The surface this nanobody covers on the PqqA binding protein from Pseudomonadota is mostly helical, with loops alongside, and it mixes nonpolar side chains with polar and charged ones, several of them acidic. Nothing here has been assayed: the structures and all effects on binding are computed predictions.

Target sequence: MSETTLNDIPQLRRGFRFQWEPAQNCHVLLYPEGMVKLNDSAAAILGQVDGDRSIAAIVAALRERFPESDGIEEDVLEFLEVARERSWIELH

Starting nanobody (a 116-residue VHH): QLQLVESGGGLVQAGGSMRLSCAASGTIVFRAVGWHRQAPGKQRELVAKIRLGDTYYDDSVKGRFTISRDNTKNTVYLQMNSLKVEDTAVYYCAADSLTNPDESYWGQGTQVTVSS

Here is the predicted structure of the unmutated complex.
């Protein structure tokens, strides 16, 4: 059973930073002991995580930016569940 | 799991054209999709990529290759014009994974051979 719902508000865990890394030519997630490279789709979702908006609001923002995105809600939920399982984010 | 199948490769004379297709088993609307190639004895290199907001082309193919997407068919195309012998390679399609967000799904590849 997924623990991630549209009403949840995702937030990067303390000590994690989301940024573009020129040397890697991709977005990365930085934390004290390492770095995770992110593909473009994961980065687009993670870049919307601000600790303030619900997942529903994030999906809405992404739909405005990427019209005709039928599967975007499922993709966002899938990714954020993975991010929570990997302890990159917390849900409130 | 998203599966990718490339097609359209083969033998073509220099100066000719060829279109590669990458058919996905599911929706790719919110996925960056790219074409890579690997010539014998060389490392795999990114050739063209259709991202969420833009497209990318390697300098060696700009003006000759065009990447496009048909979301109704879950298919990405690479139109290759003015082909050169140097374009000979196995061409691979790759799409972003969200269950492994540091990885991509890859196709099996299609051979393109450009003869002089």
């Amino acid at each position: 059973m997924s623990e991630t719902t549209l009403n949840d508000i995702p937030q990067l865990r303390r000590g994690f930073r989301f940024q573009w890394e020129p040397a890697q030519n991709c977005h990365v997630l930085l934390y004290p002991e390492g770095m995770v490279k992110l593909n473009d789709s994961a980065a687009a979702i993670l870049g919307q995580v601000d600790g303030d908006r619900s997942i529903a609001a994030i999906v809405a923002a992404l739909r405005e930016r990427f019209p005709e995105s039928d599967g975007i809600e499922e993709d966002v939920l899938e990714f954020l569940e993975v991010a929570r399982e990997r302890s990159w984010i917390e849900l409130h | 799991q998203l599966q990718l199948v490339e097609s359209g490769g083969g033998l073509v004379q220099a100066g000719g054209s060829m279109r590669l297709s990458c058919a996905a088993s599911g929706t790719i609307v919110f996925r960056a999709v790219g074409w890579h190639r690997q010539a014998p004895g060389k490392q795999r290199e990114l050739v063209a990529k259709i991202r969420l907001g833009d497209t990318y082309y390697d300098d060696s193919v700009k003006g000759r290759f065009t990447i496009s997407r048909d979301n109704t068919k879950n298919t990405v195309y690479l139109q290759m014009n003015s082909l050169k012998v140097e374009d000979t390679a196995v061409y691979y399609c790759a799409a972003d994974s969200l269950t492994n967000p540091d990885e991509s799904y890859w196709g099996q590849g299609t051979q393109v051979t450009v003869s002089s």

Numbering runs sequentially along each chain, with no antibody scheme applied. In the starting model, the binder's CDR1 lays Phe30 against target residues including Ile45, Phe66 and Ile72, and pairs Arg31 with target Asp75. CDR2 sits by target Asp40 and Phe66, while CDR3 reaches from target Asn39 across to Arg86 and Trp88. Each trial makes one substitution in the binder and is compared with the current lead, initially the starting design.

Trial 1 puts leucine in place of Asp96, in CDR3, and comes out far behind in the prediction. The aspartate rests against target Asn39 and hydrogen-bonds to Ser41 and to the backbone of Asp40 and Ser41. Leucine is similar in size, but its side chain cannot accept hydrogen bonds, which probably explains the loss. The variant cannot be placed reliably on the target, so its own contacts are unknown.

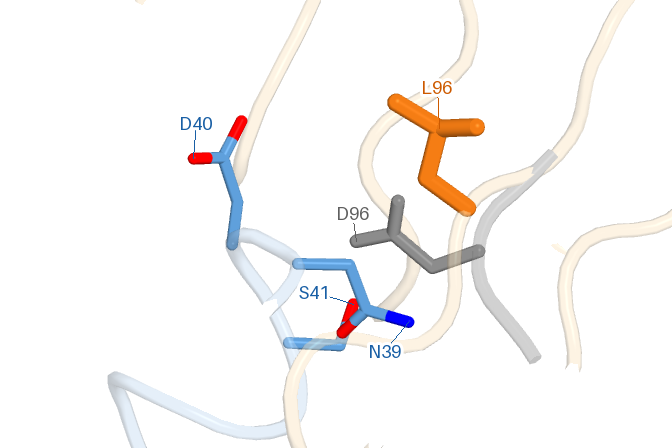
Leucine (orange) in place of Asp96 (gray), overlaid on the earlier design's pose, with target Asn39, Asp40 and Ser41 in blue. These views use one predicted model apiece and draw its polar contacts as dashes; the text counts only contacts that most of the models share.

In trial 2, phenylalanine in place of Leu98 is predicted to be harmless but no help. This CDR3 leucine nestles among target Ser41, Ala42, Ile45, Asp75 and Phe79. The ring keeps those neighbours and also reaches Glu78, so the site seems to have room for a larger nonpolar group without rewarding it. Leucine stays.

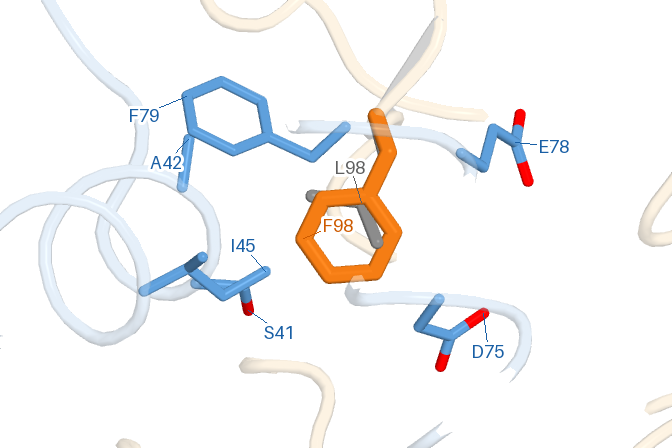
Phenylalanine in place of Leu98, among target Ser41, Ala42, Ile45, Asp75, Glu78 and Phe79.

Trial 3 has alanine in place of Pro101, also in CDR3, and predicted binding is weaker. Alanine preserves the backbone hydrogen bonds to target Asn39 and the contact with Trp88, but no longer reaches Phe79. The binder's Arg31 also loses its salt bridge to target Asp75. The proline ring likely supplies useful packing and may stiffen the loop as well.

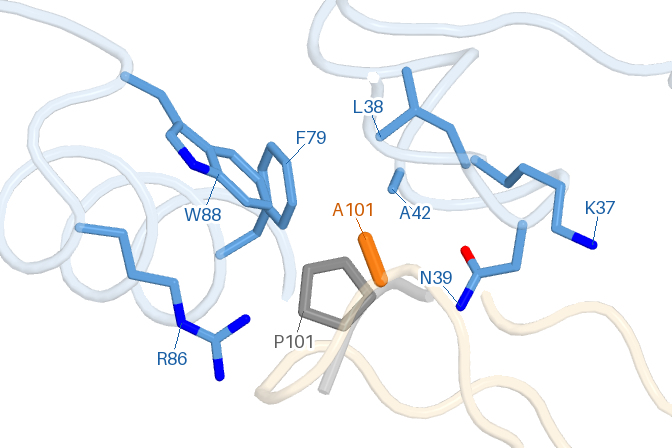
Alanine in place of Pro101, near target Asn39, Phe79, Arg86 and Trp88.

Glutamine in place of Asp96, trial 4, is predicted to weaken binding greatly. No dependable bound arrangement emerges. Glutamine can form hydrogen bonds, but it is longer and uncharged, so polarity alone appears insufficient. A short carboxylate may suit the exposed backbone NH groups where the target helix begins, at Asp40 and Ser41.

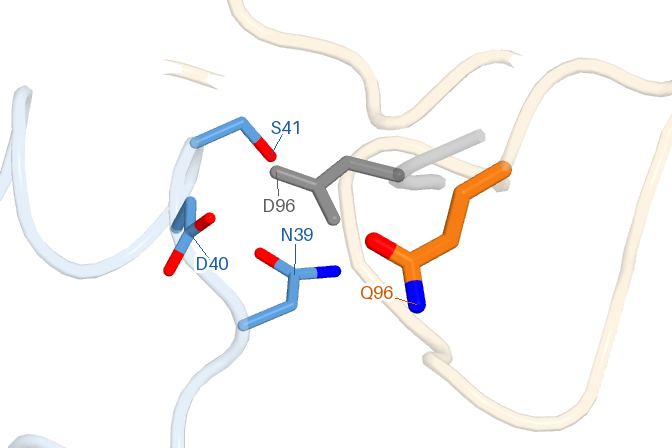
Glutamine in place of Asp96, beside target Asn39, Asp40 and Ser41.

With arginine in place of Leu98, trial 5 comes out behind in the prediction. The variant's position on the target is uncertain, so only the old contacts offer a clue. A long, charged side chain is presumably hard to bury against target Ala42, Ile45 and Phe79, even with acidic residues nearby.

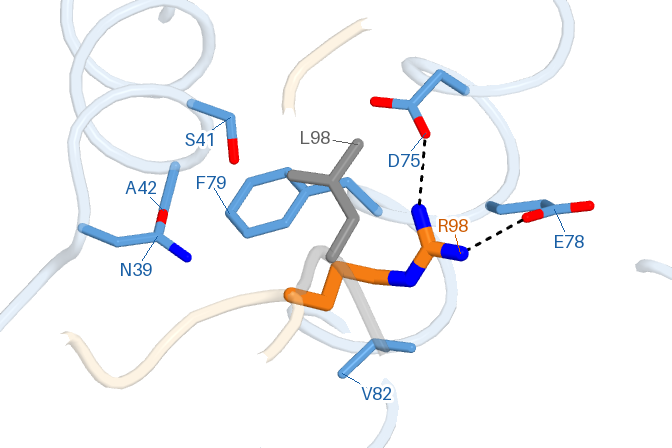
Arginine in place of Leu98, with target Ala42, Asp75, Glu78 and Phe79.

Trial 6, arginine in place of Thr99 in CDR3, is predicted to strengthen binding greatly. Threonine leans on target Glu78, whereas arginine lies along Val82 and forms a salt bridge with Glu85, keeping the backbone hydrogen bond to Arg86. The binder's Arg31 also gains a salt bridge to target Glu78. A long, positive side chain seems well matched to this acidic stretch, and the variant becomes the current lead.

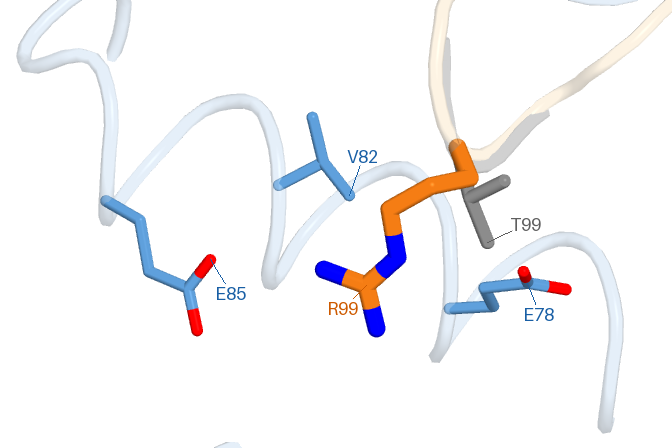
Arginine in place of Thr99, alongside target Glu78, Val82 and Glu85.

Trial 7 puts glutamine in place of Ala32, in CDR1, and predicted binding is about the same. Both residues touch target Asp40 and bond to Ser41 through their backbone. Glutamine adds a hydrogen bond to Asp40, but the binder's Asp96 loses its bond to that residue's backbone, and Phe30 leaves target Phe66. Gains and losses may cancel, and alanine is kept.

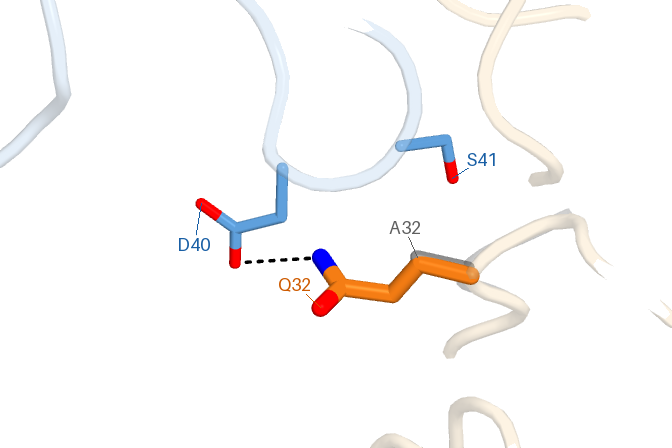
Glutamine in place of Ala32, next to target Asp40 and Ser41.

Serine in place of Leu98, in trial 8, is expected to hurt badly. Serine hydrogen-bonds to target Asp75 and touches Glu78, but gives up the packing against Ser41, Ala42, Ile45 and Phe79. Elsewhere, the binder's Arg31 loses its salt bridge to target Glu78, and the backbones of Ala32 and Arg99 lose their bonds to the target. A new salt bridge from binder Asp102 to target Arg86 apparently cannot make up for the vacated site.

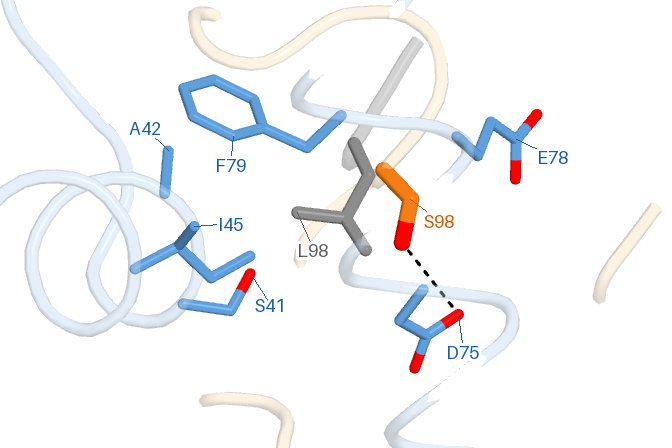
Serine in place of Leu98, with target Ala42, Ile45, Asp75, Glu78 and Phe79.

For trial 9, proline in place of Leu98, predicted binding is much weaker. Of leucine's target partners only Asp75 remains, and binder residues Arg31, Ala32 and Arg99 lose the same interactions as with serine. Being nonpolar seems insufficient without the reach to fill the site, and proline's constrained backbone may also distort the loop.

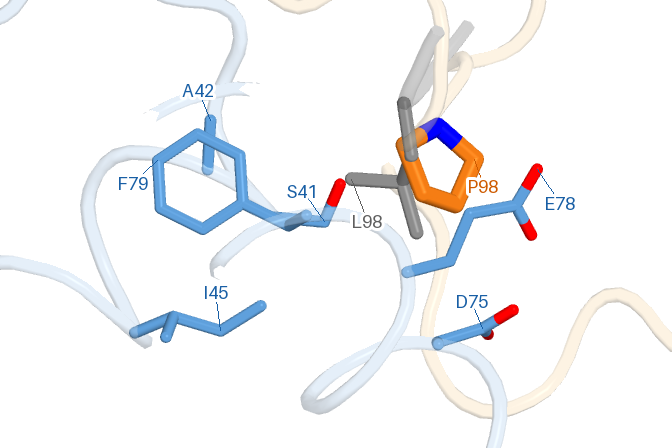
Proline in place of Leu98, with target Ser41, Ala42, Ile45, Asp75 and Phe79.

Trial 10 puts leucine in place of Glu103, in CDR3, and is predicted to be harmful. Either residue meets the target through a backbone hydrogen bond to Asn39, and the binder's Arg51 even gains a salt bridge to target Asp40. The contacts do not explain this result.

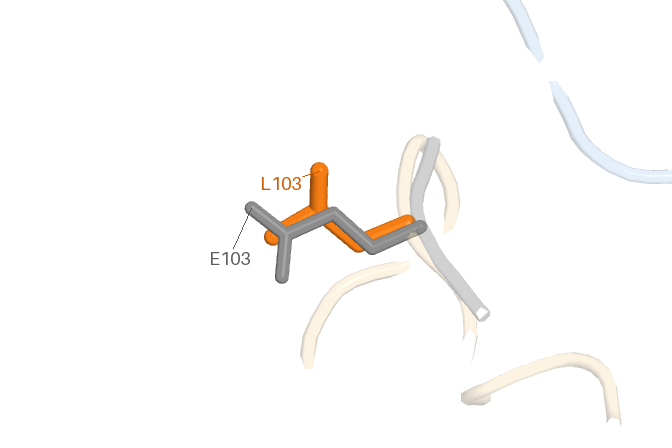
Leucine in place of Glu103, with no target residue near enough to draw.

Trial 11 tests glutamine in place of Asp96 again, now alongside Arg99, and comes out far behind in the prediction. As before, the complex cannot be modelled with confidence. The gain at position 99 does not appear to compensate for removing the aspartate's hydrogen bonds to target Asp40 and Ser41.

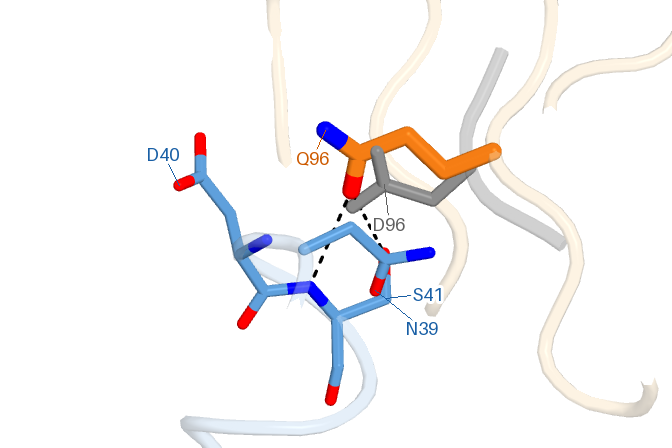
Glutamine in place of Asp96, shown with target Asn39, Asp40 and Ser41.

In trial 12, methionine in place of Arg99 is predicted to weaken binding sharply. Methionine still lies against target Val82, touches Glu78 and keeps the backbone bond to Arg86, but cannot form the salt bridge with Glu85. Since length and packing largely survive, the charge is the likely source of arginine's advantage over both methionine and threonine.

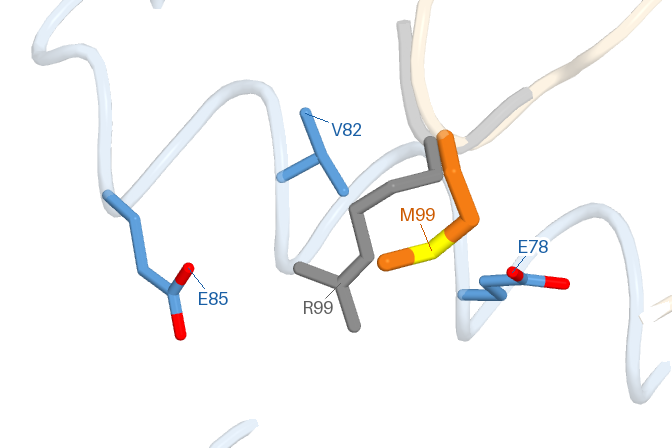
Methionine in place of Arg99, alongside target Glu78, Val82 and Glu85.

Phenylalanine in place of Arg51, trial 13, comes out ahead in the prediction. In the current lead this CDR2 arginine only rests against target Asp40, without a salt bridge. The ring covers Asp40, Ser41 and Ala44, and that broader packing plausibly outweighs the contact that binder Phe30 loses with target Phe66. Phe51 is carried forward with Arg99.

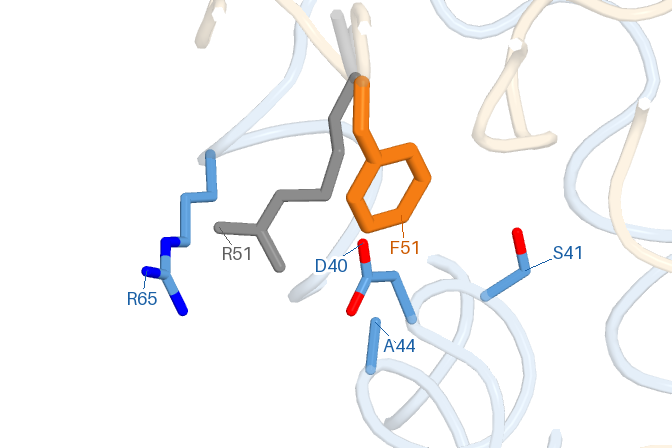
Phenylalanine in place of Arg51, near target Asp40, Ser41, Ala44 and Arg65.

Trial 14 has glycine in place of Glu103, and predicted binding is stronger. The backbone bond to target Asn39 persists, and the differences lie elsewhere. Binder Thr27 now touches target Gly71, and Phe30 contacts target Phe66 and bonds through its backbone to Ser41, while binder Asn100 loses its hydrogen bond to target Arg86. Removing the charge is unlikely to be the whole reason, because leucine does that too. Glycine's small size or flexibility may let the loops settle differently. This variant becomes the current lead.

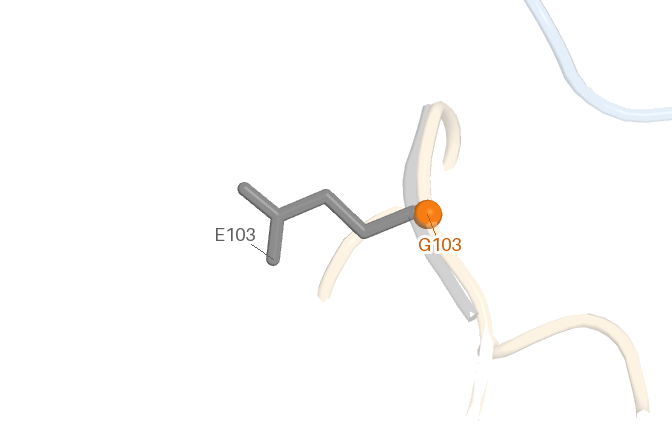
Glycine in place of Glu103, with no target residue close enough to show.

Trial 15, aspartate in place of Phe51, is expected to hurt. The ring's packing against target Asp40, Ser41 and Ala44 disappears, and a negative charge now sits close to Asp40. Lost surface and repulsion probably both contribute.

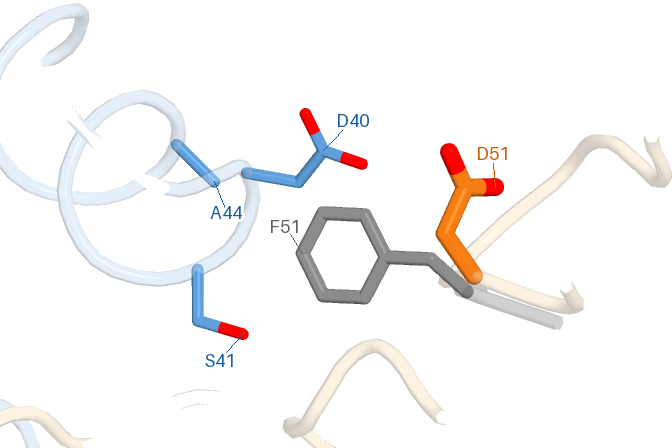
Aspartate in place of Phe51, facing target Asp40, Ser41 and Ala44.

With isoleucine in place of Phe30, trial 16 comes out about level in the prediction. In the current lead this CDR1 ring lies against target Leu62, Phe66 and Ile72. Isoleucine trades Leu62 for Ile45 and Asp75 and keeps the backbone bond to Ser41, suggesting that the patch does not require an aromatic group. Phenylalanine stays.

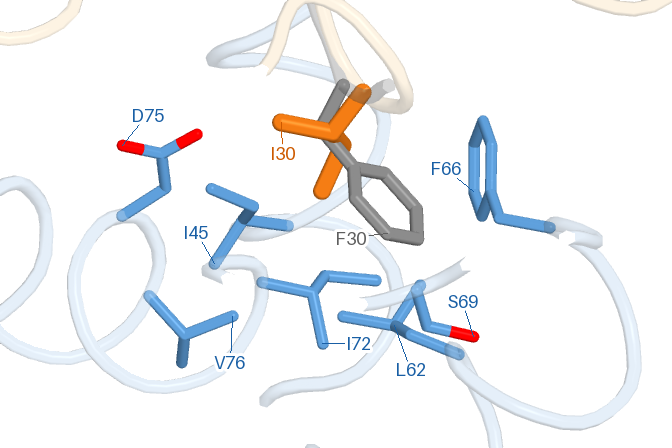
Isoleucine in place of Phe30, among target Ile45, Leu62, Phe66, Ile72 and Asp75.

In trial 17, methionine in place of Phe30 is predicted to be harmless, with no clear gain. It retains target Leu62, Ile72 and the backbone bond to Ser41, and exchanges Phe66 for Ile45 and Asp75. Differently shaped hydrophobic side chains seem to find comparable packing here. The current lead is unchanged.

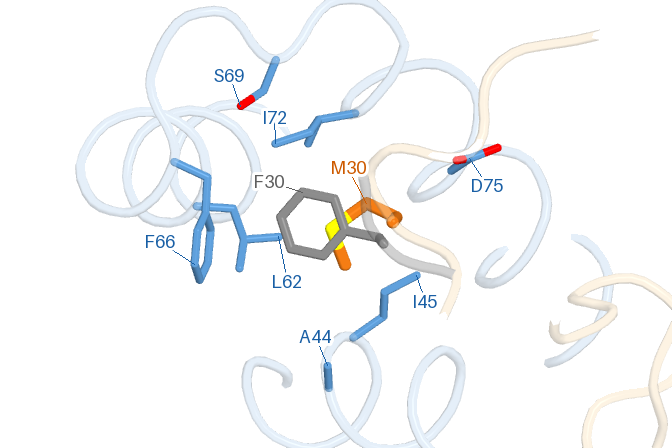
Methionine in place of Phe30, among target Ile45, Leu62, Phe66, Ile72 and Asp75.

Trial 18 puts threonine in place of Asp102, in CDR3, and predicted binding hardly changes. The aspartate only grazes target Lys37 and Asn39, and threonine brushes those residues and Val36 just as lightly. Binder Thr27 loses its contact with target Gly71 at little apparent cost. The position looks peripheral, and the substitution is not kept.

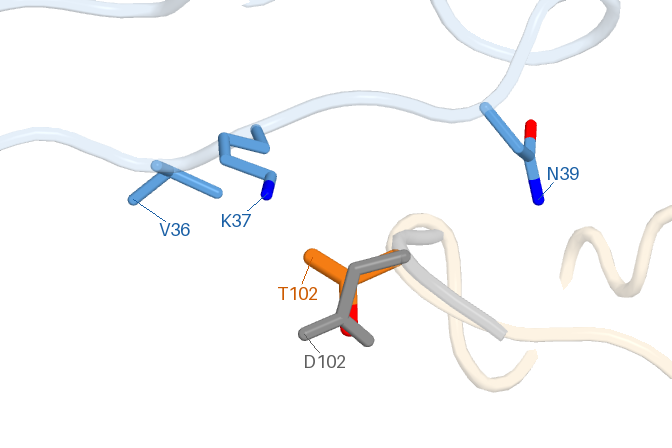
Threonine in place of Asp102, near target Val36, Lys37 and Asn39.

The best design overall is the one from trial 14, with phenylalanine in place of Arg51, arginine in place of Thr99 and glycine in place of Glu103. It comes out far ahead of the start in the prediction, and its interface is modelled with confidence.

Final sequence: QLQLVESGGGLVQAGGSMRLSCAASGTIVFRAVGWHRQAPGKQRELVAKIFLGDTYYDDSVKGRFTISRDNTKNTVYLQMNSLKVEDTAVYYCAADSLRNPDGSYWGQGTQVTVSS

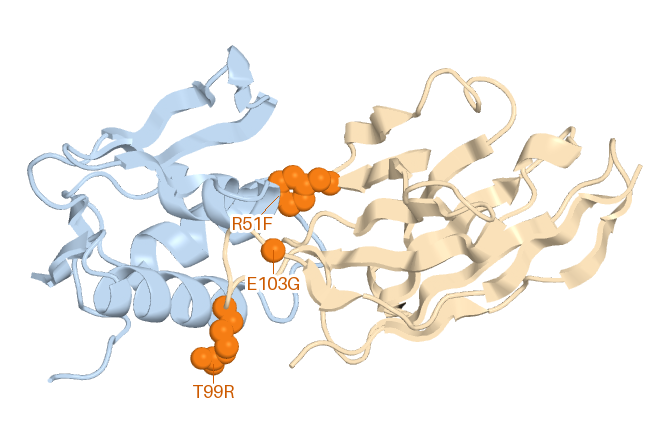
The final complex, with the target pale blue, the binder pale orange and the side chains that differ from the start as orange spheres.

Against this target, the predictions favor a CDR3 that combines precise hydrogen bonding with nonpolar packing. Keep binder Asp96 against target Asp40 and Ser41, despite the neighbouring like charge. Give position 98 a sizeable hydrophobic side chain, leucine or phenylalanine, to meet target Ala42, Ile45 and Phe79, and keep Pro101 against target Phe79 and Trp88. At binder position 99 arginine is favored, probably for its charge, although its salt bridge to target Glu85 is absent from the final model. At 103, where the contact is through the backbone, glycine fares best of the residues tried.

In the other loops, the predictions favor phenylalanine at binder position 51, over target Asp40, Ser41 and Ala44, and accept phenylalanine, isoleucine or methionine at 30. Positions 32 and 102 each tolerate the substitution tried. They argue against leucine or glutamine at 96, serine, proline or arginine at 98, an uncharged residue such as threonine or methionine at 99, alanine at 101, leucine at 103, and an acidic side chain at 51 facing the target's Asp40.